The target is a MerR family transcriptional regulator from Bacteroidota.

Target sequence: MSTTYIKITDFCGSHGIETTYVERLQDYGLISLHDREFIQHEELPRVEKIIRLNREMDINFEGIDVILNLLERIEKLDTDVQKLRNRLNLYE

Starting minibinder sequence: MSKEERRLKRLEKRFKRGAAYFKPALKKLEEDLKILRELKDNAKNEEDREELEEIIEEFEELLEDFKKVAKSLKKKFEKKIKKEKKKLKS

In silico complex, binder last:
Amino acid sequence: MSTTYIKITDFCGSHGIETTYVERLQDYGLISLHDREFIQHEELPRVEKIIRLNREMDINFEGIDVILNLLERIEKLDTDVQKLRNRLNLYE
Amino acid sequence: MSKEERRLKRLEKRFKRGAAYFKPALKKLEEDLKILRELKDNAKNEEDREELEEIIEEFEELLEDFKKVAKSLKKKFEKKIKKEKKKLKS
Repeated sequence: MSTTYIKITDFCGSHGIETTYVERLQDYGLISLHDREFIQHEELPRVEKIIRLNREMDINFEGIDVILNLLERIEKLDTDVQKLRNRLNLYE
Repeated sequence: MSKEERRLKRLEKRFKRGAAYFKPALKKLEEDLKILRELKDNAKNEEDREELEEIIEEFEELLEDFKKVAKSLKKKFEKKIKKEKKKLKS
């Protein structure tokens, strides 16, 4: 039940960016928009990370795609390490 | 200060920000790998040891991939900085 949406015009207004910017993110394949007008709540952290990488650090969309993929792989492995450490500690 | 000098300073600042952004991720990977090797050294049975060995190999591949991406980005920034410095000399 995570179907809460934020209108891209509202999101862009609060972040001081153009709506066409968010449309370009979808066109490139970095994000998914609902009806090309709404951002799903679950997508917000990803969209904000993309803006930070692009606008603050001047990394292009191709580089952002690679970086996000690597960061997601790191997070999955870190989670697996924590699960494994917890499981093994139970066998003291 | 000229337009070219301002652009060069902005590029150098962005390069420093990028390096600072990737350092925590690299450190986290190295720390996780250290934890995994300690768990492997202390494993109580062969099944756990083999599982840890496979995970360690996966981490080492990810670390290598990360270093390649960071090196590529560093090279791209260094090329941009060299180009802007040449414009200042001409």

All structures and binding changes here come from a model's prediction of each variant's interface, not from measurement.

What happens when the binder changes L to W at position 52 and E to H at position 58?

Binding is predicted to stay about the same, so the starting design remains the parent, the design on which new mutations are made. W52 extends leucine's contact with target L84 to V81, R85 and L88, while H58 still meets target L77. Contacts lost by binder Y21 and K28 may offset the gain.

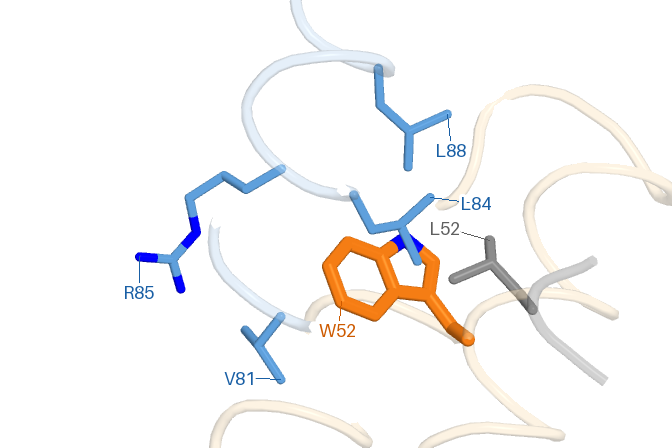
L to W at position 52 beside target V81, L84, R85 and L88, with the old side chain gray, the new one orange and target residues blue. Here and below, any dashes link polar atoms that lie close in one sampled model; the text goes by what most predictions agree on, which may be fewer bonds.

How do K to S at position 28 and V to L at position 69 fare?

They are predicted to leave stability much as it is. S28 trades a salt bridge with target E75 for a hydrogen bond to D78, and the longer L69 rests against target I67 and L70. Neither mutation is kept.

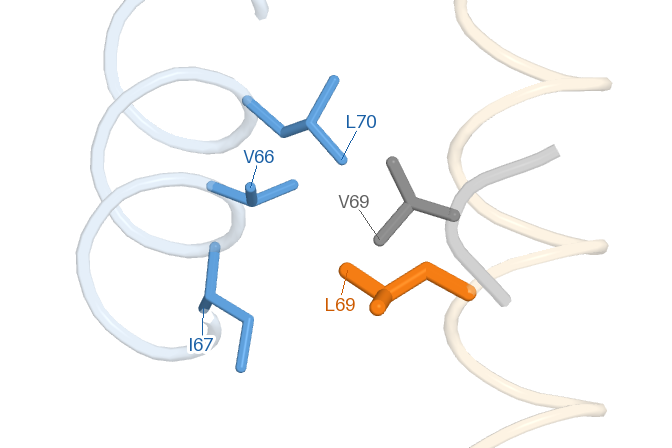
V to L at position 69, near target V66, I67 and L70.

What follows from F to A at position 22, D to N at position 32 and L to S at position 62?

Predicted binding hardly moves, and the parent stays. N32 replaces a negative charge near target D78 with a hydrogen bond. Lost hydrophobic contact may cancel that benefit: A22 leaves target I67, and S62 leaves target I74, though it hydrogen-bonds to R73.

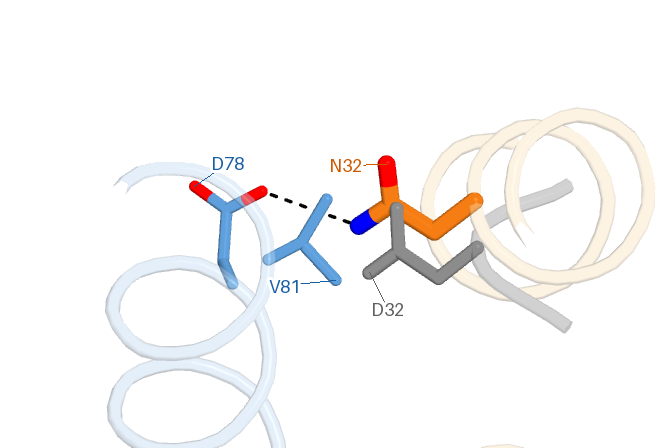
D to N at position 32, with target D78 and V81.

What about L to M at position 29 with D to W at position 65?

The complex is predicted to be about as stable, and the pair is dropped. M29 covers target I74 as leucine does. W65 lies against target V66 and L70, where aspartate only grazes the surface, but this brings no evident advantage.

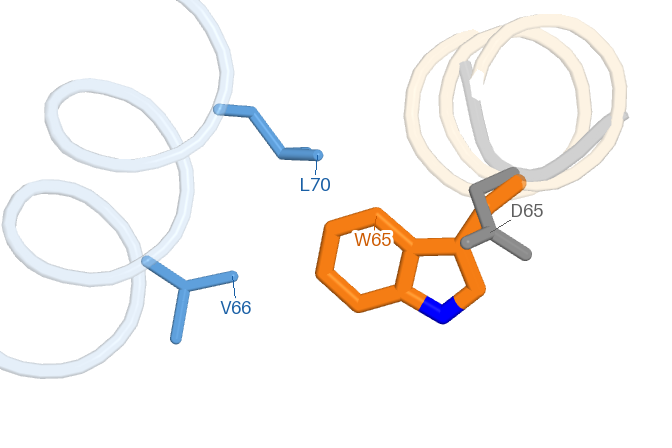
D to W at position 65 near target V66 and L70, with the old binder overlaid on the new pose.

How does binding respond to L to F at position 39 and F to Y at position 66?

No appreciable change is predicted, so the parent stands. F39 keeps the same target partners, R85 and L88. Y66 adds target L70 to I74, while binder K28 loses its salt bridge.

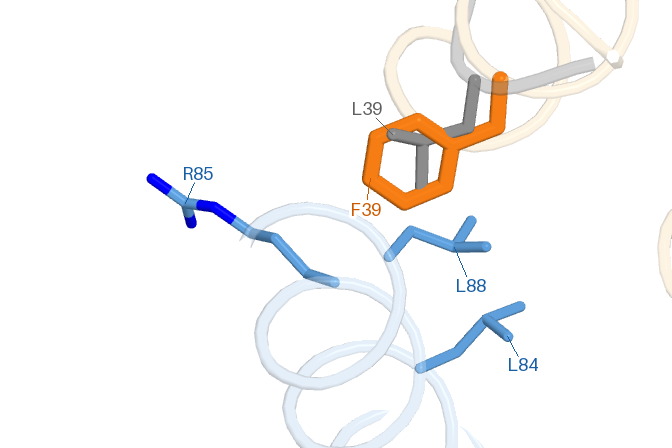
L to F at position 39, beside target L84, R85 and L88.

What comes of F to Y at position 22, L to F at position 62 and F to L at position 66?

This trial is predicted to destabilize the complex and is discarded. In the parent, these positions cover target I67, R73 and I74. The variant cannot be placed reliably on the target, so its contacts cannot show which mutation is responsible.

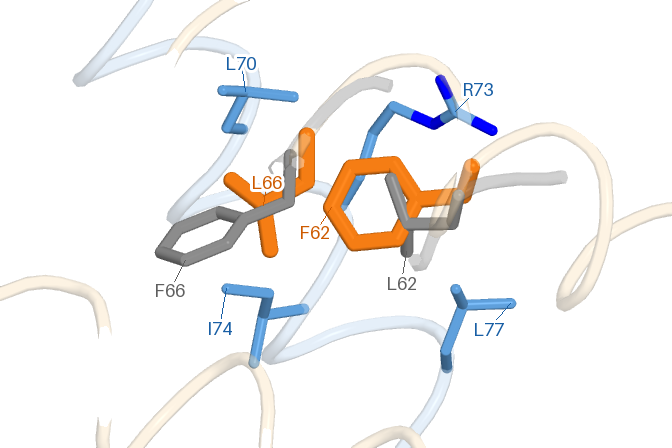
L to F at position 62 and F to L at position 66, with target L70, R73, I74 and L77.

Where do Y to F at position 21 and E to L at position 51 lead?

Predicted binding stays level, and neither is retained. Without the hydroxyl, F21 keeps target L53, M57 and L71 and adds K49 and R52. L51, however, gives up a salt bridge to target R87, possibly masking a benefit.

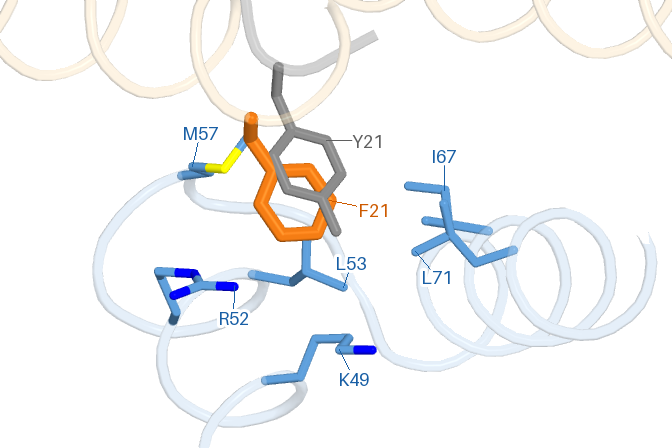
Y to F at position 21, among target K49, R52, L53, M57, I67 and L71.

What if Y to F at position 21 accompanies D to N at position 32?

The pair is predicted to strengthen binding and gives the new parent. F21 again broadens its contacts in a largely hydrophobic patch. N32 hydrogen-bonds to target D78 and touches V81, plausibly relieving repulsion between two acids. Neither mutation is tested alone, but their earlier companions may have hidden their value.

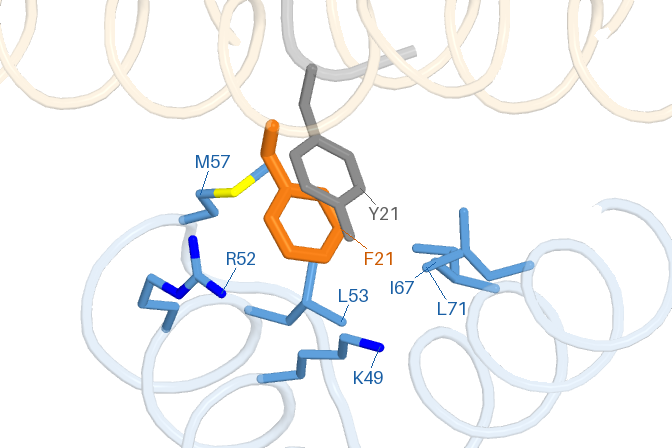
Y to F at position 21, with target K49, R52, L53, M57, I67 and L71.

How does this parent take F to V at position 21 and K to F at position 80?

Its predicted stability is little altered, and it stays the parent. V21 retains only target K49 and L53, and F80 loses a salt bridge to target D58. New contacts from binder F15 and A19 to target M57 may compensate.

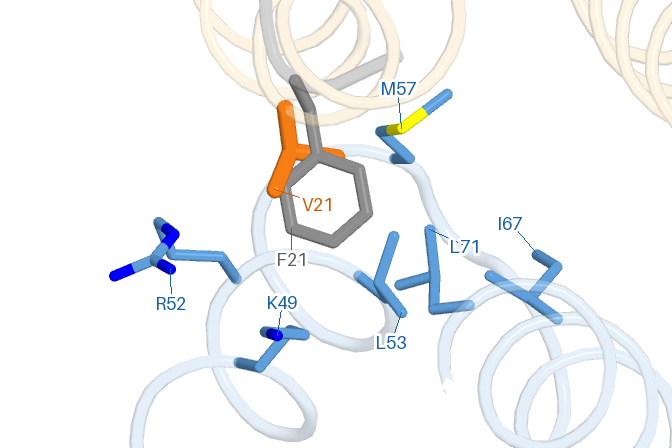
F to V at position 21, among target K49, R52, L53, M57, I67 and L71.

What is the effect of R to Y at position 14 and L to R at position 73?

Binding is predicted to be similar, so both are dropped. Y14 lies along target E56, M57 and D58 but lacks arginine's hydrogen bond and salt bridge. Binder R73 keeps target I59 and hydrogen-bonds to the M57 backbone, perhaps evening the exchange.

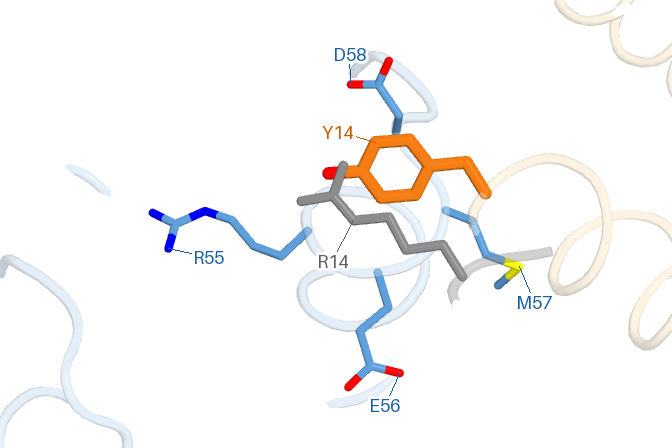
R to Y at position 14, beside target R55, E56, M57 and D58.

What do G to K at position 18 and F to Y at position 66 do?

They make little difference to predicted binding and are not kept. K18 reaches target M57, which glycine only brushes, and hydrogen-bonds to its backbone. Y66 spreads from target I74 to L70 and L71. The added contacts do not explain the flat result.

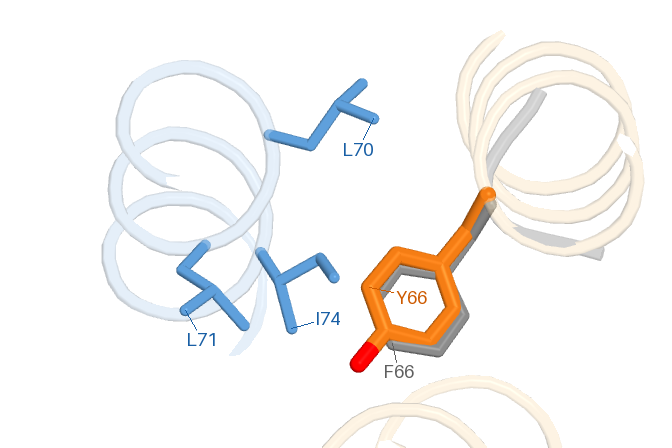
F to Y at position 66, with target L70, L71 and I74.

How about R to Q at position 14 with G to A at position 18?

Together they are predicted to stabilize the complex, and both enter the parent. Q14 exchanges polar bonds with target E56 and D58 for contact with M57, where A18 also settles. Alanine favors a helix more than glycine does, which may help, though the two mutations' effects cannot be separated.

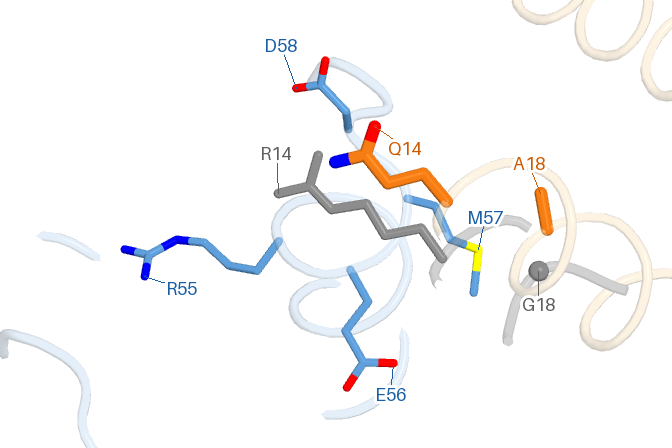
R to Q at position 14 and G to A at position 18, near target R55, E56, M57 and D58.

What results from K to M at position 28 and L to V at position 39?

These mutations are predicted to weaken binding and are rejected. M28 leaves target E75 and D78 for I74, while the shorter V39 no longer reaches target L88. Since an earlier trial tolerates serine at position 28, lost reach at 39 seems the likelier cause.

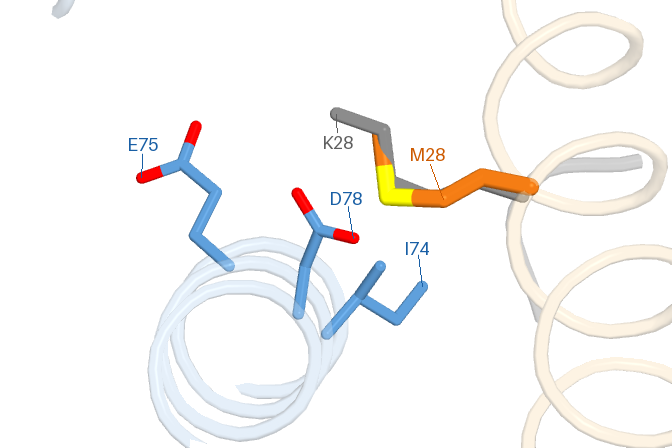
K to M at position 28, with target I74, E75 and D78.

How does the complex respond to R to L at position 17 and L to V at position 73?

It is predicted to hold about as well, leaving the parent in place. L17 only skims target E56, against which arginine rests, and V73 keeps target I59. Gains by binder F21 and F66 may balance contacts lost at target M57.

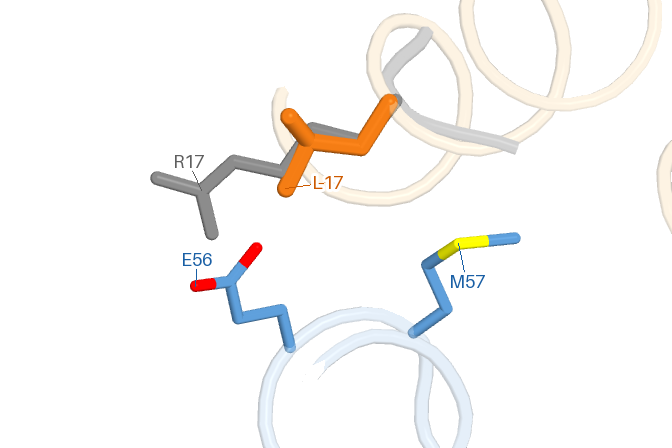
R to L at position 17, beside target E56 and M57.

What happens with I to L at position 35 and N to Q at position 42?

Predicted binding is essentially unchanged, and neither is adopted. Both swaps are conservative: L35 meets target R85 as isoleucine does, and position 42 makes no lasting contact with either side chain.

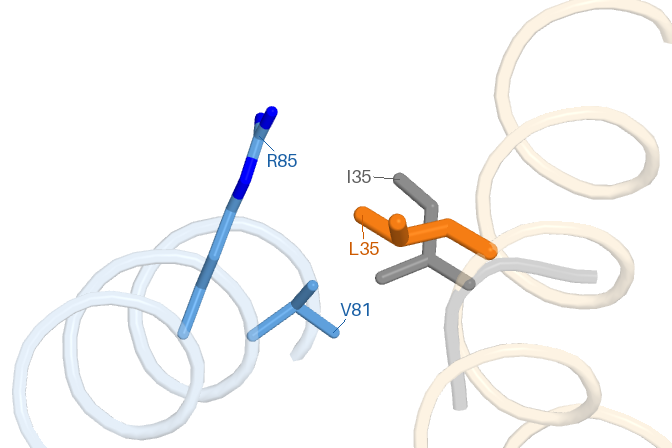
I to L at position 35, near target V81 and R85.

What of K to F at position 28, E to K at position 60 and K to R at position 83?

The trio is predicted to have little effect on stability and is set aside. F28 lies on target I74 and D78, but the salt bridge to E75 goes, as does binder N32's hydrogen bond. Positions 60 and 83 engage the target neither before nor after.

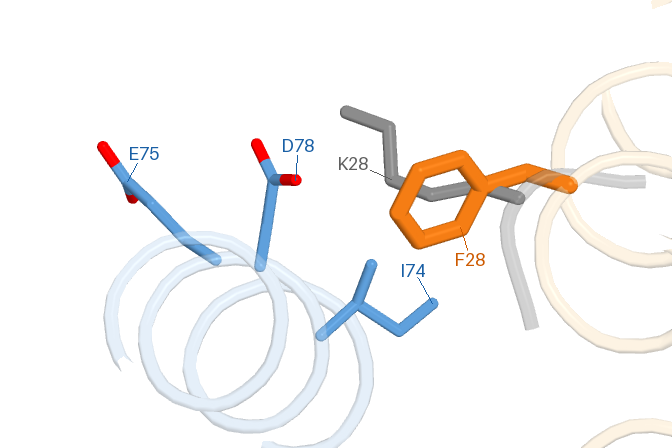
K to F at position 28, beside target I74, E75 and D78.

How do A to M at position 18 and L to Y at position 62 compare with the parent?

They are predicted to destabilize the complex, so neither is carried forward. M18 loosens alanine's contact with target M57. Y62 adds target L70 to R73 and I74, yet binder D48 and D65 lose salt bridges to target R87 and R73. The ring may be too bulky here, although M18 could share the blame.

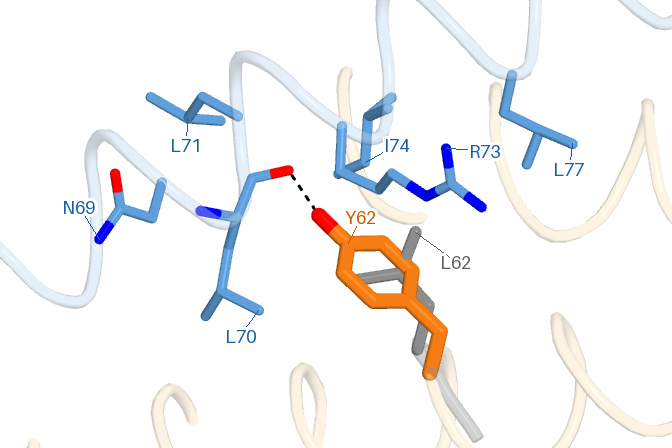
L to Y at position 62, among target N69, L70, L71, R73, I74 and L77.

What do A to V at position 25, K to I at position 28 and F to A at position 59 bring?

The combination is predicted to strengthen binding and becomes the parent. V25 sits against target L71 and I74, which alanine scarcely reaches. I28 gives up the salt bridge to target E75, and A59 keeps target L77 but releases V81. Redistributing bulk may seat the two binder helices better, though no single mutation can be credited.

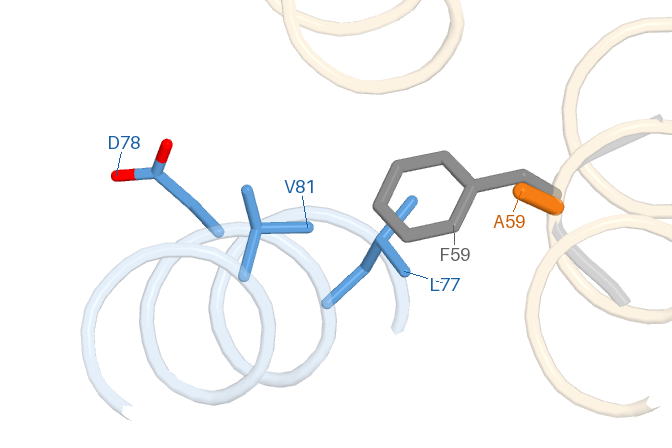
F to A at position 59, with target L77, D78 and V81.

This is the best design overall, predicted to bind far more strongly than the start through a confidently modelled interface. It carries Q14, A18, F21, V25, I28, N32 and A59.

Final sequence: MSKEERRLKRLEKQFKRAAAFFKPVLKILEENLKILRELKDNAKNEEDREELEEIIEEAEELLEDFKKVAKSLKKKFEKKIKKEKKKLKS

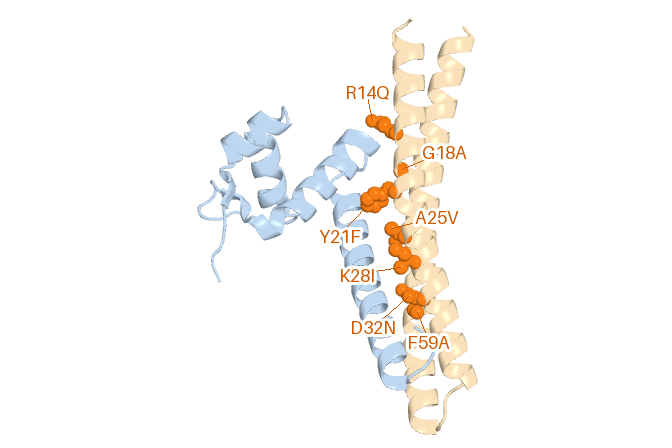
The final complex, with the target pale blue, the binder pale orange and side chains that differ from the start as orange spheres.

The predictions favor a mostly hydrophobic face spread over two binder helices. On the first, they favor neutral Q14 and small A18 together against target M57, F21 by target L53 and L71, and compact V25 by target L71 and I74. A neutral hydrogen-bonding residue at position 32 appears to suit target D78. Nonpolar binder F22, L29, I35, L36 and L39 follow the target from I67 to L90, while position 28 need not be charged.

On the second helix, binder I55, small A59, L62, F66, V69 and L73 supply nonpolar contact. Binder E51, D65 and K80 form salt bridges with target R87, R73 and D58, respectively.

The predictions argue against an acid at binder position 32, a shortened side chain at 39 and an aromatic ring at 62, though each warning rests on combined mutations. Extra bulk and extra contacts often leave predicted binding unchanged, so matching each side chain to its space seems to matter more.